Side-chain replacements in a nanobody against an EthD domain-containing protein

The target is an EthD domain-containing protein from Nocardioides: MFTVTFVLHEKSGSDRSEALQYWRTTHADVVRRVPGVAHYVQQHALGAPEGEPPFLGVASLSFADEAAFGVAAGSEEFAAAVADVANFADADRLPTAFTEDVVIVG

The starting nanobody, numbered sequentially like the target, is: EVQLVESGGGQVETGGSLRLSCQASGSILKLLLMAWFRQRPGKEREFVATIIGEGSLTTYGSSVKGRFTISRDNAKSTVYLQMNSLKPEDTAVYYCYALGLRSRSWGQGTQVTVSS

A model of the two together, with the target as the first chain:
């Protein structure tokens, strides 16, 4: 599996509950259209030990291999998914990395 | 919206090398990714290589991995595709692609022809 992971941050002046609801519903539907996604996970930040959570959440998209990711990356559907982030999260703070799952306890 | 112009295409013999360039009309620092795609005669456009962020992460299509290298020069707003060990199957129009958070762009393409 080839995975790309995004750390999403709160948009200034937005309601966190509304942003998370949009992400899990409207944005999820946009991501479902991306070709070749084998696995898509949203990790919603529910709180922090003190103050507000340091991020809105983490999204992971997995593809069968690098080539499948490359096809998706050039698609209108992926571009639409990236553009849709601005509707619920801070598009200027979107740290991105390739990741792999290392399962220690299943 | 960033405008992209490809160059460096041409004719080369099997086993040869070419380096493609993609000049962007503005800064490429804030783009999510840049990529190369190609369209072989009678085929749909296919993925070749991607460079993500400020140039630290790259991916390749299976048919070109180990032979092609994508790189970028942020100061020149340019992305490169170094193509080595070329085969007749690499004959195609090569397109540069850029994806930002608010827009996406395709270049007009540059022809690469690999003769037997």
């Amino acid at each position: 599996m080839f995975t790309v992971t995004f750390v999403l941050h709160e948009k200034s002046g937005s309601d966190r509950s509304e942003a998370l609801q949009y992400w899990r519903t409207t944005h999820a539907d946009v991501v479902r259209r991306v070709p070749g996604v084998a696995h898509y996970v949203q990790q919603h930040a529910l709180g922090a030990p003190e103050g507000e959570p340091p991020f809105l959440g983490v999204a992971s998209l997995s593809f069968a291999d690098e080539a499948a990711f490359g096809v998706a990356a050039g698609s209108e559907e992926f571009a639409a998914a990236v553009a849709d982030v601005a509707n619920f999260a801070d598009a200027d703070r979107l740290p991105t990395a390739f990741t792999e799952d290392v399962v220690i306890v299943g | 919206e960033v405008q992209l112009v490809e160059s460096g295409g041409g004719q080369v013999e099997t086993g040869g090398s070419l380096r493609l360039s993609c000049q962007a009309s503005g800064s490429i620092l804030k783009l999510l990714l840049m990529a190369w795609f190609r369209q072989r005669p009678g085929k749909e456009r296919e993925f070749v290589a991607t460079i993500i962020g400020e140039g630290s992460l790259t991916t390749y299509g299976s048919s070109v991995k180990g032979r092609f290298t994508i790189s970028r020069d942020n100061a020149k707003s340019t992305v490169y595709l170094q193509m080595n060990s070329l085969k007749p199957e690499d004959t195609a129009v090569y397109y540069c692609y850029a994806l930002g958070l608010r827009s996406r762009s395709w270049g007009q393409g540059t022809q690469v022809t690999v003769s037997s």

All structures and outcomes here are computed predictions, and none comes from an experiment.

Trial 1. What does L101R, in the binder's CDR3, do to the starting design?

Result: It comes out far ahead in the prediction and becomes the incumbent. Leu101 touches target Ala91, whereas Arg101 lies against target Leu94 and hydrogen-bonds to its backbone. A long side chain with a polar tip probably suits this loop, which offers both hydrocarbon and backbone oxygen.

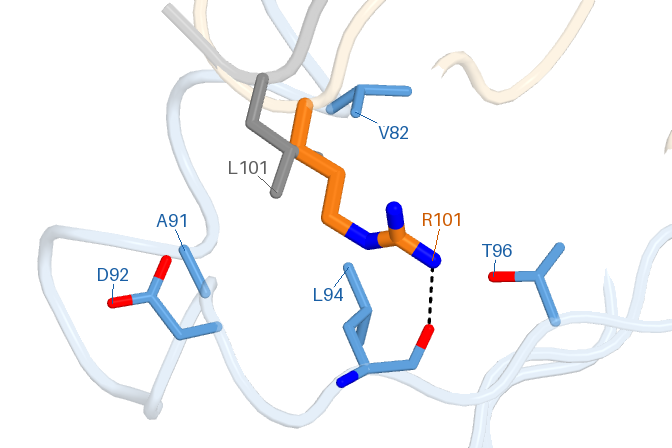
L101R near target Ala91 and Leu94, with the old side chain gray, the new one orange and target residues blue. Dashes in these pictures mark polar contacts in a single prediction; some don't hold up in repeat predictions, and the text doesn't count them.

Trial 2. How do I52M and L57Y fare together in CDR2?

Result: The pair is superior by the score, and both join the incumbent. Met52 keeps isoleucine's contact with target Phe98. Tyr57, like leucine, meets target Phe2 and Phe98, and adds a hydrogen bond to target Glu66. That bond is a plausible cause, but neither replacement is tested alone.

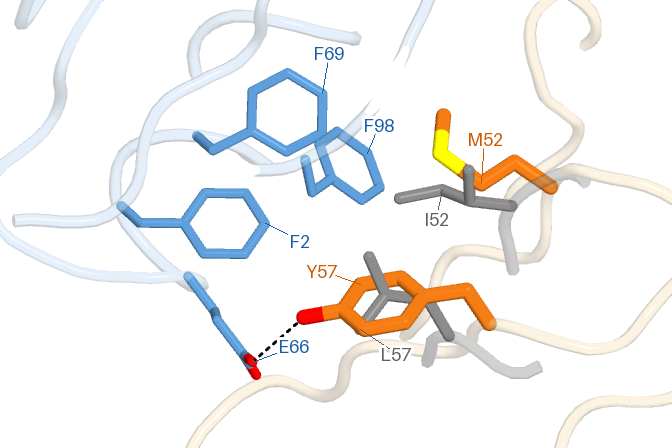
I52M and L57Y beside target Phe2, Glu66 and Phe98.

Trial 3. What follows from L32H in CDR1 with Y97D in CDR3?

Result: The variant falls far behind in the prediction. Leu32 ordinarily touches target Phe6, Val82 and Thr96, while Tyr97 covers target Ala73 and Gly74 and hydrogen-bonds to the Ala73 backbone. The variant cannot be placed reliably, so its contacts are unknown. These largely nonpolar patches may tolerate polar or charged groups poorly.

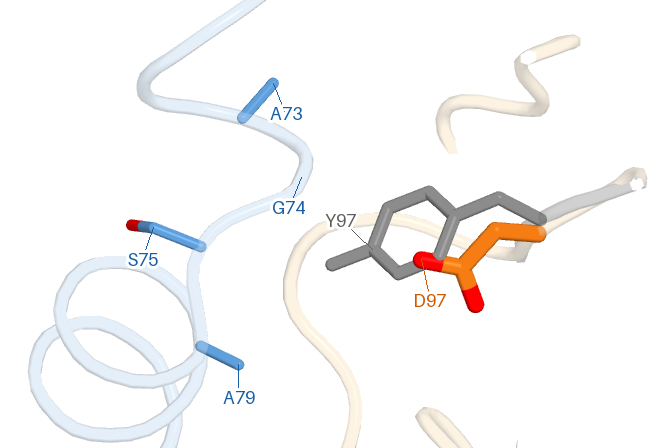
Y97D laid onto the earlier design's pose, near target Ala73 and Gly74.

Trial 4. How does CDR3 respond to L99V and R101P?

Result: This design is far inferior by the score. Leu99 rests against target Phe78 and Ala79, but Val99 meets target Val82 instead. Pro101 only grazes the target, losing arginine's contact and hydrogen bond with Leu94 there. Either shorter side chain could be responsible, as could proline's constraint on the loop.

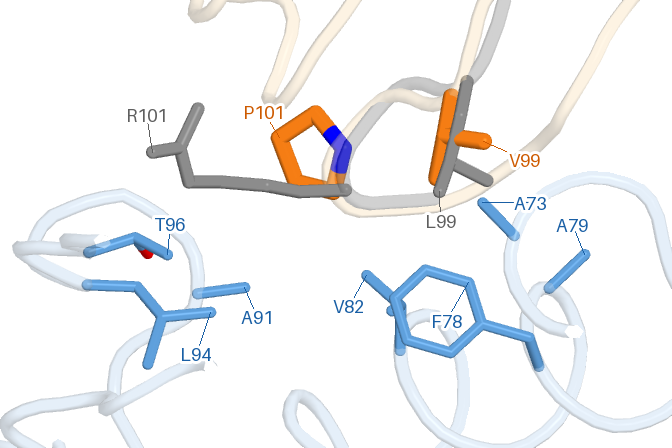
L99V and R101P with target Phe78, Ala79, Val82 and Leu94.

Trial 5. What if CDR3 takes L99Q and G100L?

Result: The prediction puts the pair far behind. Gln99 retains target Ala79 but loses Phe78, and Leu100, like glycine, hardly reaches target Val82. Binder Arg101 also leaves target Leu94. New hydrogen bonds from binder Arg104 to the target backbone apparently fail to compensate.

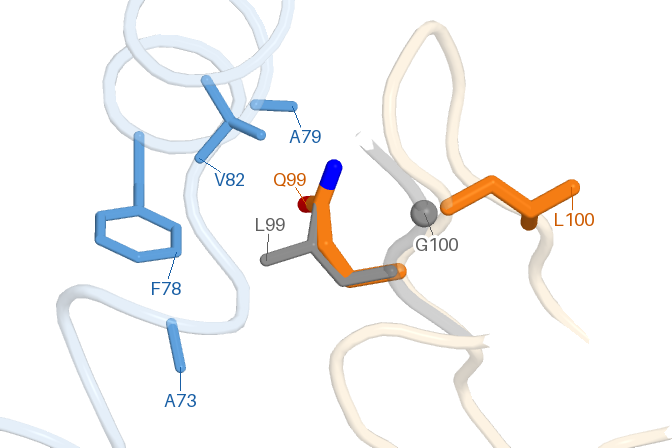
L99Q and G100L near target Phe78, Ala79 and Val82.

Trial 6. Where do R102Y and R104V, both in CDR3, leave the design?

Result: It ends up far behind in the prediction. Arg102 and Arg104 form salt bridges with target Asp92 and Glu76, respectively. Tyr102 hydrogen-bonds to Asp92 and touches target Ala86 and Ala91, while Val104 keeps only target Ala79. Removing positive charge opposite these acidic residues is a likely cost, though the two replacements are not separated.

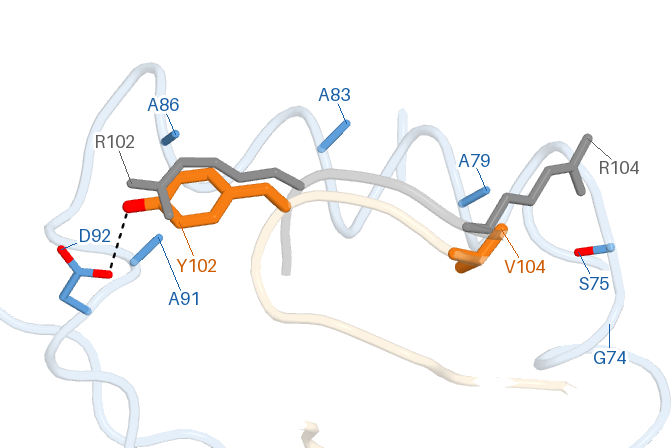
R102Y and R104V with target Ala79, Ala86, Ala91 and Asp92.

Trial 7. What is the effect of L99W in CDR3?

Result: By the score, it is greatly inferior. Tryptophan keeps target Phe78 and trades Ala79 for Phe6 and Val82, but the pose shifts. Binder Leu32 loses target Val82, and binder Arg101 loses its packing against target Leu94. The large ring seems to fit only by displacing its neighbors.

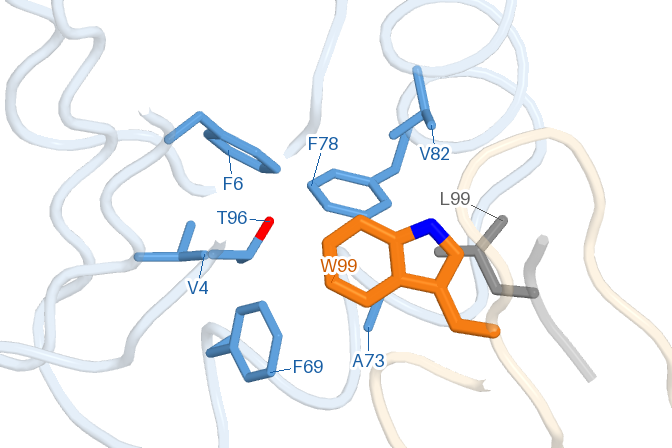
L99W among target Phe6, Phe78 and Val82.

Trial 8. And L99S at the same position?

Result: Serine comes out far behind in the prediction. It makes no lasting contact where leucine meets target Phe78 and Ala79. Together with tryptophan, this suggests a site that needs a nonpolar side chain of moderate size.

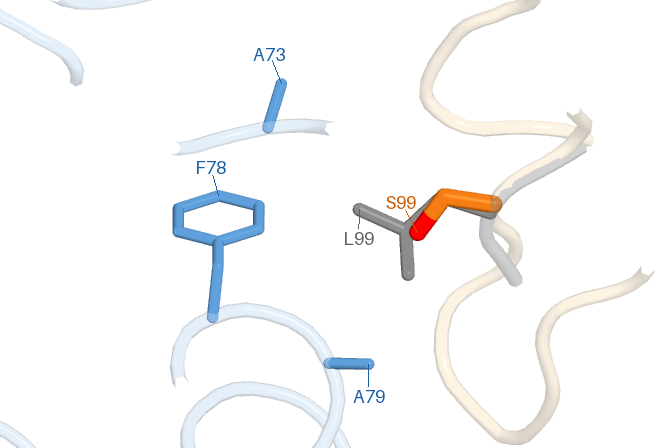
L99S beside target Ala73, Phe78 and Ala79.

Trial 9. How does L32R in CDR1 combine with T59A in CDR2?

Result: The combination is far inferior by the score. Arg32 hydrogen-bonds to target Thr96 but gives up leucine's packing against Phe6, Val82 and Thr96, and binder Arg101 loses target Leu94. Ala59 still touches target Glu66, as threonine does. Charge in a nonpolar patch may be the trouble, but a cost from T59A cannot be excluded.

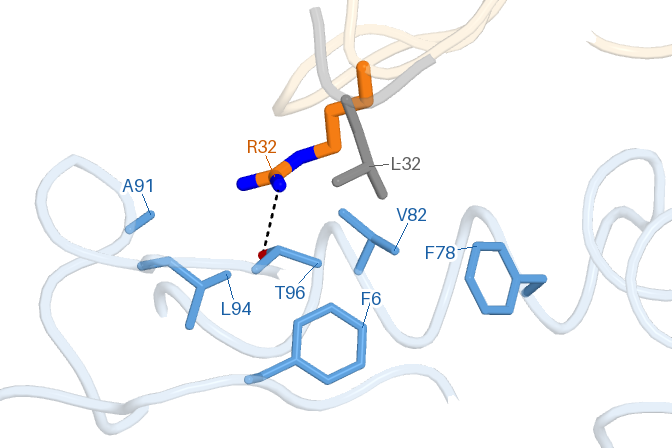
L32R near target Phe6, Val82 and Thr96.

Trial 10. What happens with Y97N in CDR3?

Result: It comes out behind in the prediction. Asparagine holds no consistent contact, probably because it is too short to reproduce tyrosine's cover of target Ala73 and Gly74 or its backbone hydrogen bond. Binder Arg104 picks up contacts with those same residues, which may soften the loss.

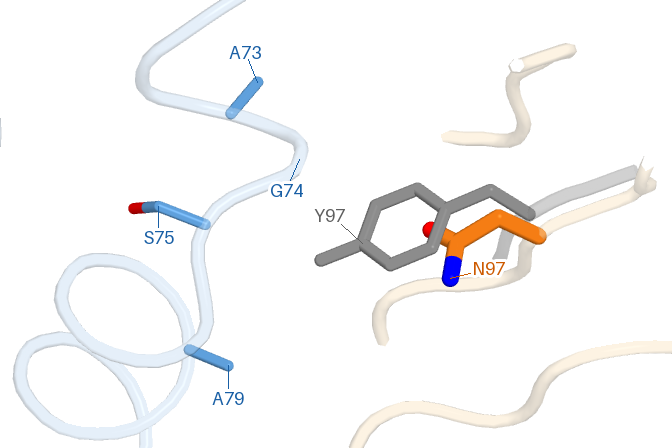
Y97N opposite target Ala73 and Gly74.

Trial 11. How does T59F in CDR2 compare with the incumbent?

Result: It comes out ahead in the prediction and is carried forward. Threonine touches only target Glu66, while phenylalanine also reaches target Phe2 and Phe69. Joining this aromatic cluster appears to outweigh losses elsewhere, including the hydrogen bond from binder Arg101 to target Leu94.

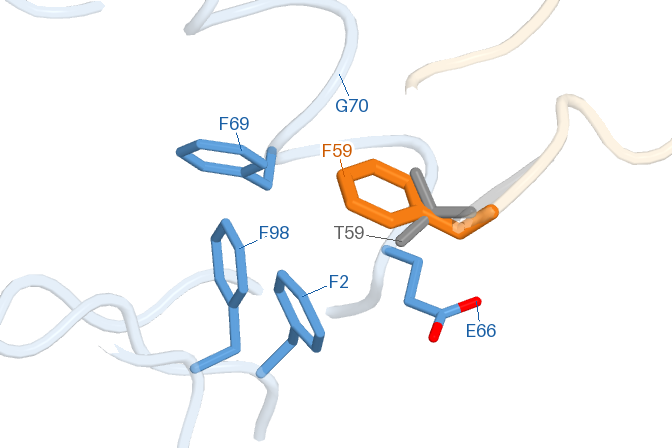
T59F with target Phe2, Glu66 and Phe69.

Trial 12. What does Y97V do in CDR3?

Result: Valine is far inferior by the score. Tyrosine's contacts with target Ala73 and Gly74 vanish, hydrogen bond included, and nothing stable takes their place. Nonpolar character alone seems insufficient, since valine, like asparagine, lacks the reach and flat face to lie over these small residues.

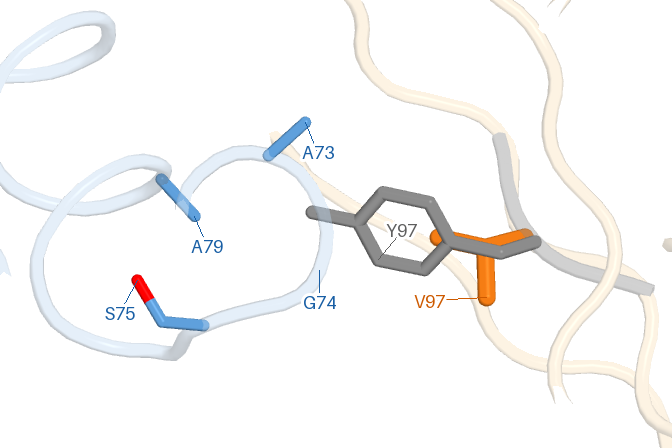
Y97V near target Ala73 and Gly74.

Trial 13. How does the design fare with R104G in CDR3?

Result: It drops far behind in the prediction. Glycine cannot form arginine's salt bridge with target Glu76 and only brushes target Ala79. The bridge between binder Arg102 and target Asp92 also disappears, so the replacement may both remove a useful charge and loosen the loop.

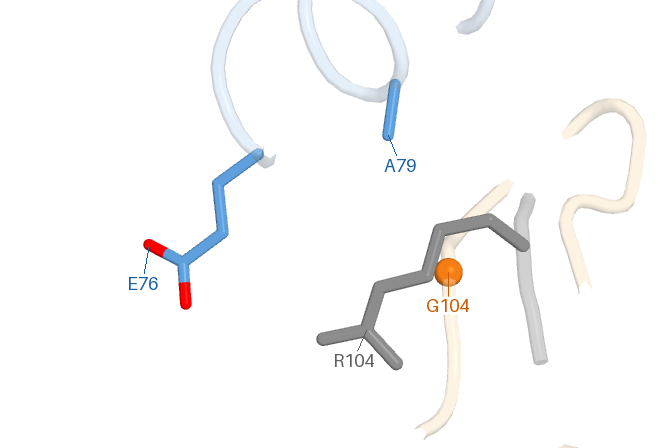
R104G beside target Glu76 and Ala79.

Trial 14. What comes of R101M in CDR3?

Result: Methionine is inferior by the score. It keeps arginine's contact with target Leu94 and adds Val82 and Ala91, yet binder Arg102 loses its salt bridge to target Asp92. Since leucine also trails arginine here, positive charge near this loop may matter more than extra nonpolar contact.

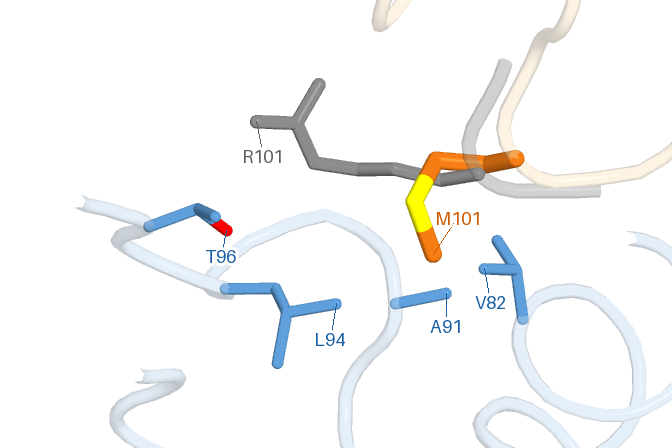
R101M with target Val82, Ala91 and Leu94.

Trial 15. What does F59Y change in CDR2?

Result: The prediction places it far behind. Tyr59 keeps target Phe2 and Glu66 but exchanges Phe69 for Phe98. Binder Tyr57 loses target Phe2 and its hydrogen bond to Glu66, and framework Phe47 of the binder loses target Ala67. Accommodating the added hydroxyl seems to disturb the surrounding rings.

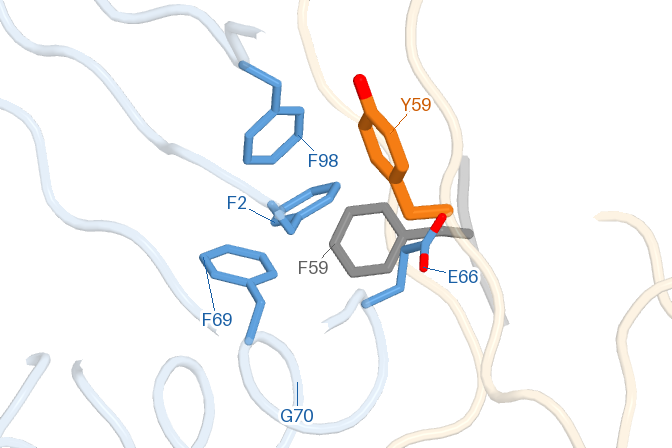
F59Y among target Phe2, Glu66, Phe69 and Phe98.

Trial 16. How does G100F fare in CDR3?

Result: It is far inferior by the score. Phenylalanine, like glycine, merely skims target Val82, and no contact is lost, so the contacts do not explain the outcome. The loop may need a backbone shape that glycine adopts more easily.

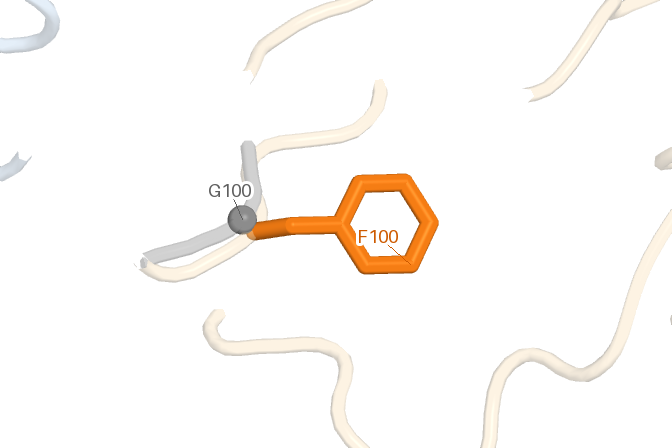
G100F, with no target residue close enough to draw.

Trial 17. What about G100L by itself at that position?

Result: Leucine also comes out far behind in the prediction. It engages target Val82 no more than glycine does, while binder Tyr57 and Arg102 lose their polar links to target Glu66 and Asp92. This again suggests an indirect effect through loop shape.

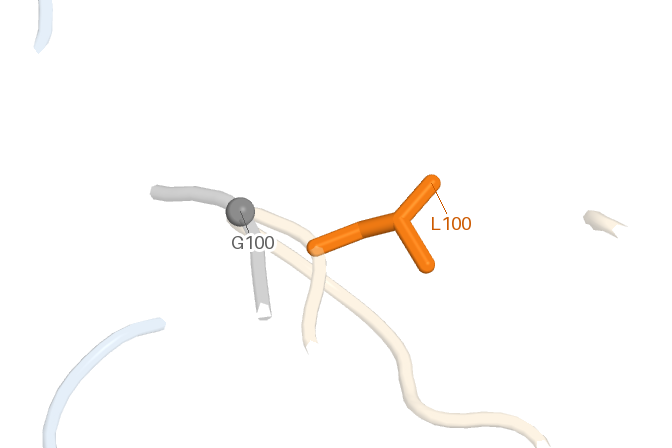
G100L, with no target residue near enough to show.

The best design overall carries I52M, L57Y, T59F and L101R. It comes out far ahead of the start in the prediction, with a confidently modelled interface.

Its sequence is: EVQLVESGGGQVETGGSLRLSCQASGSILKLLLMAWFRQRPGKEREFVATIMGEGSYTFYGSSVKGRFTISRDNAKSTVYLQMNSLKPEDTAVYYCYALGRRSRSWGQGTQVTVSS

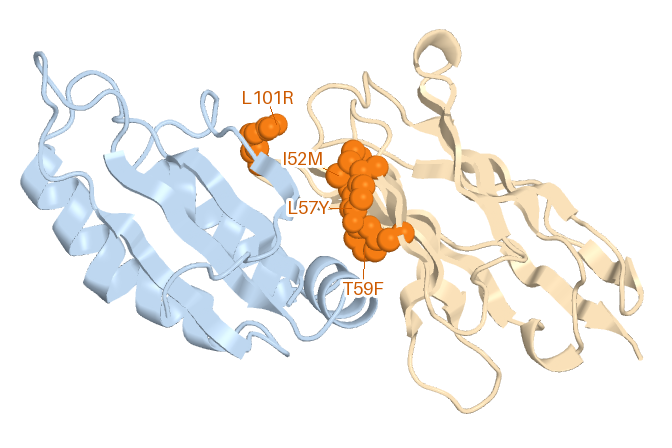
The final complex, with the target pale blue, the binder pale orange and side chains that differ from the start as orange spheres.

Against this target, the predictions favor an aromatic, largely nonpolar CDR2 facing target Phe2, Phe69 and Phe98. Binder Phe59 helps by itself, while Met52 and Tyr57 are supported as a pair, the tyrosine also bonding to target Glu66. Along the target's helical surface, they favor binder Tyr97 over Ala73 and Gly74, and a medium-sized nonpolar Leu99 against Phe78 and Ala79. Binder Leu32 adds contact with target Val82, though it is never varied alone, and the binder's untested Leu33, Phe37, Phe47 and Trp106 complete the packing.

The predictions also favor a positively charged CDR3, with Arg101 beside target Leu94, Arg102 paired with target Asp92 and Arg104 with target Glu76. They disfavor stripping these charges, shortening binder Tyr97, making Leu99 much larger or small and polar, adding a hydroxyl to Phe59, or putting bulk in place of Gly100.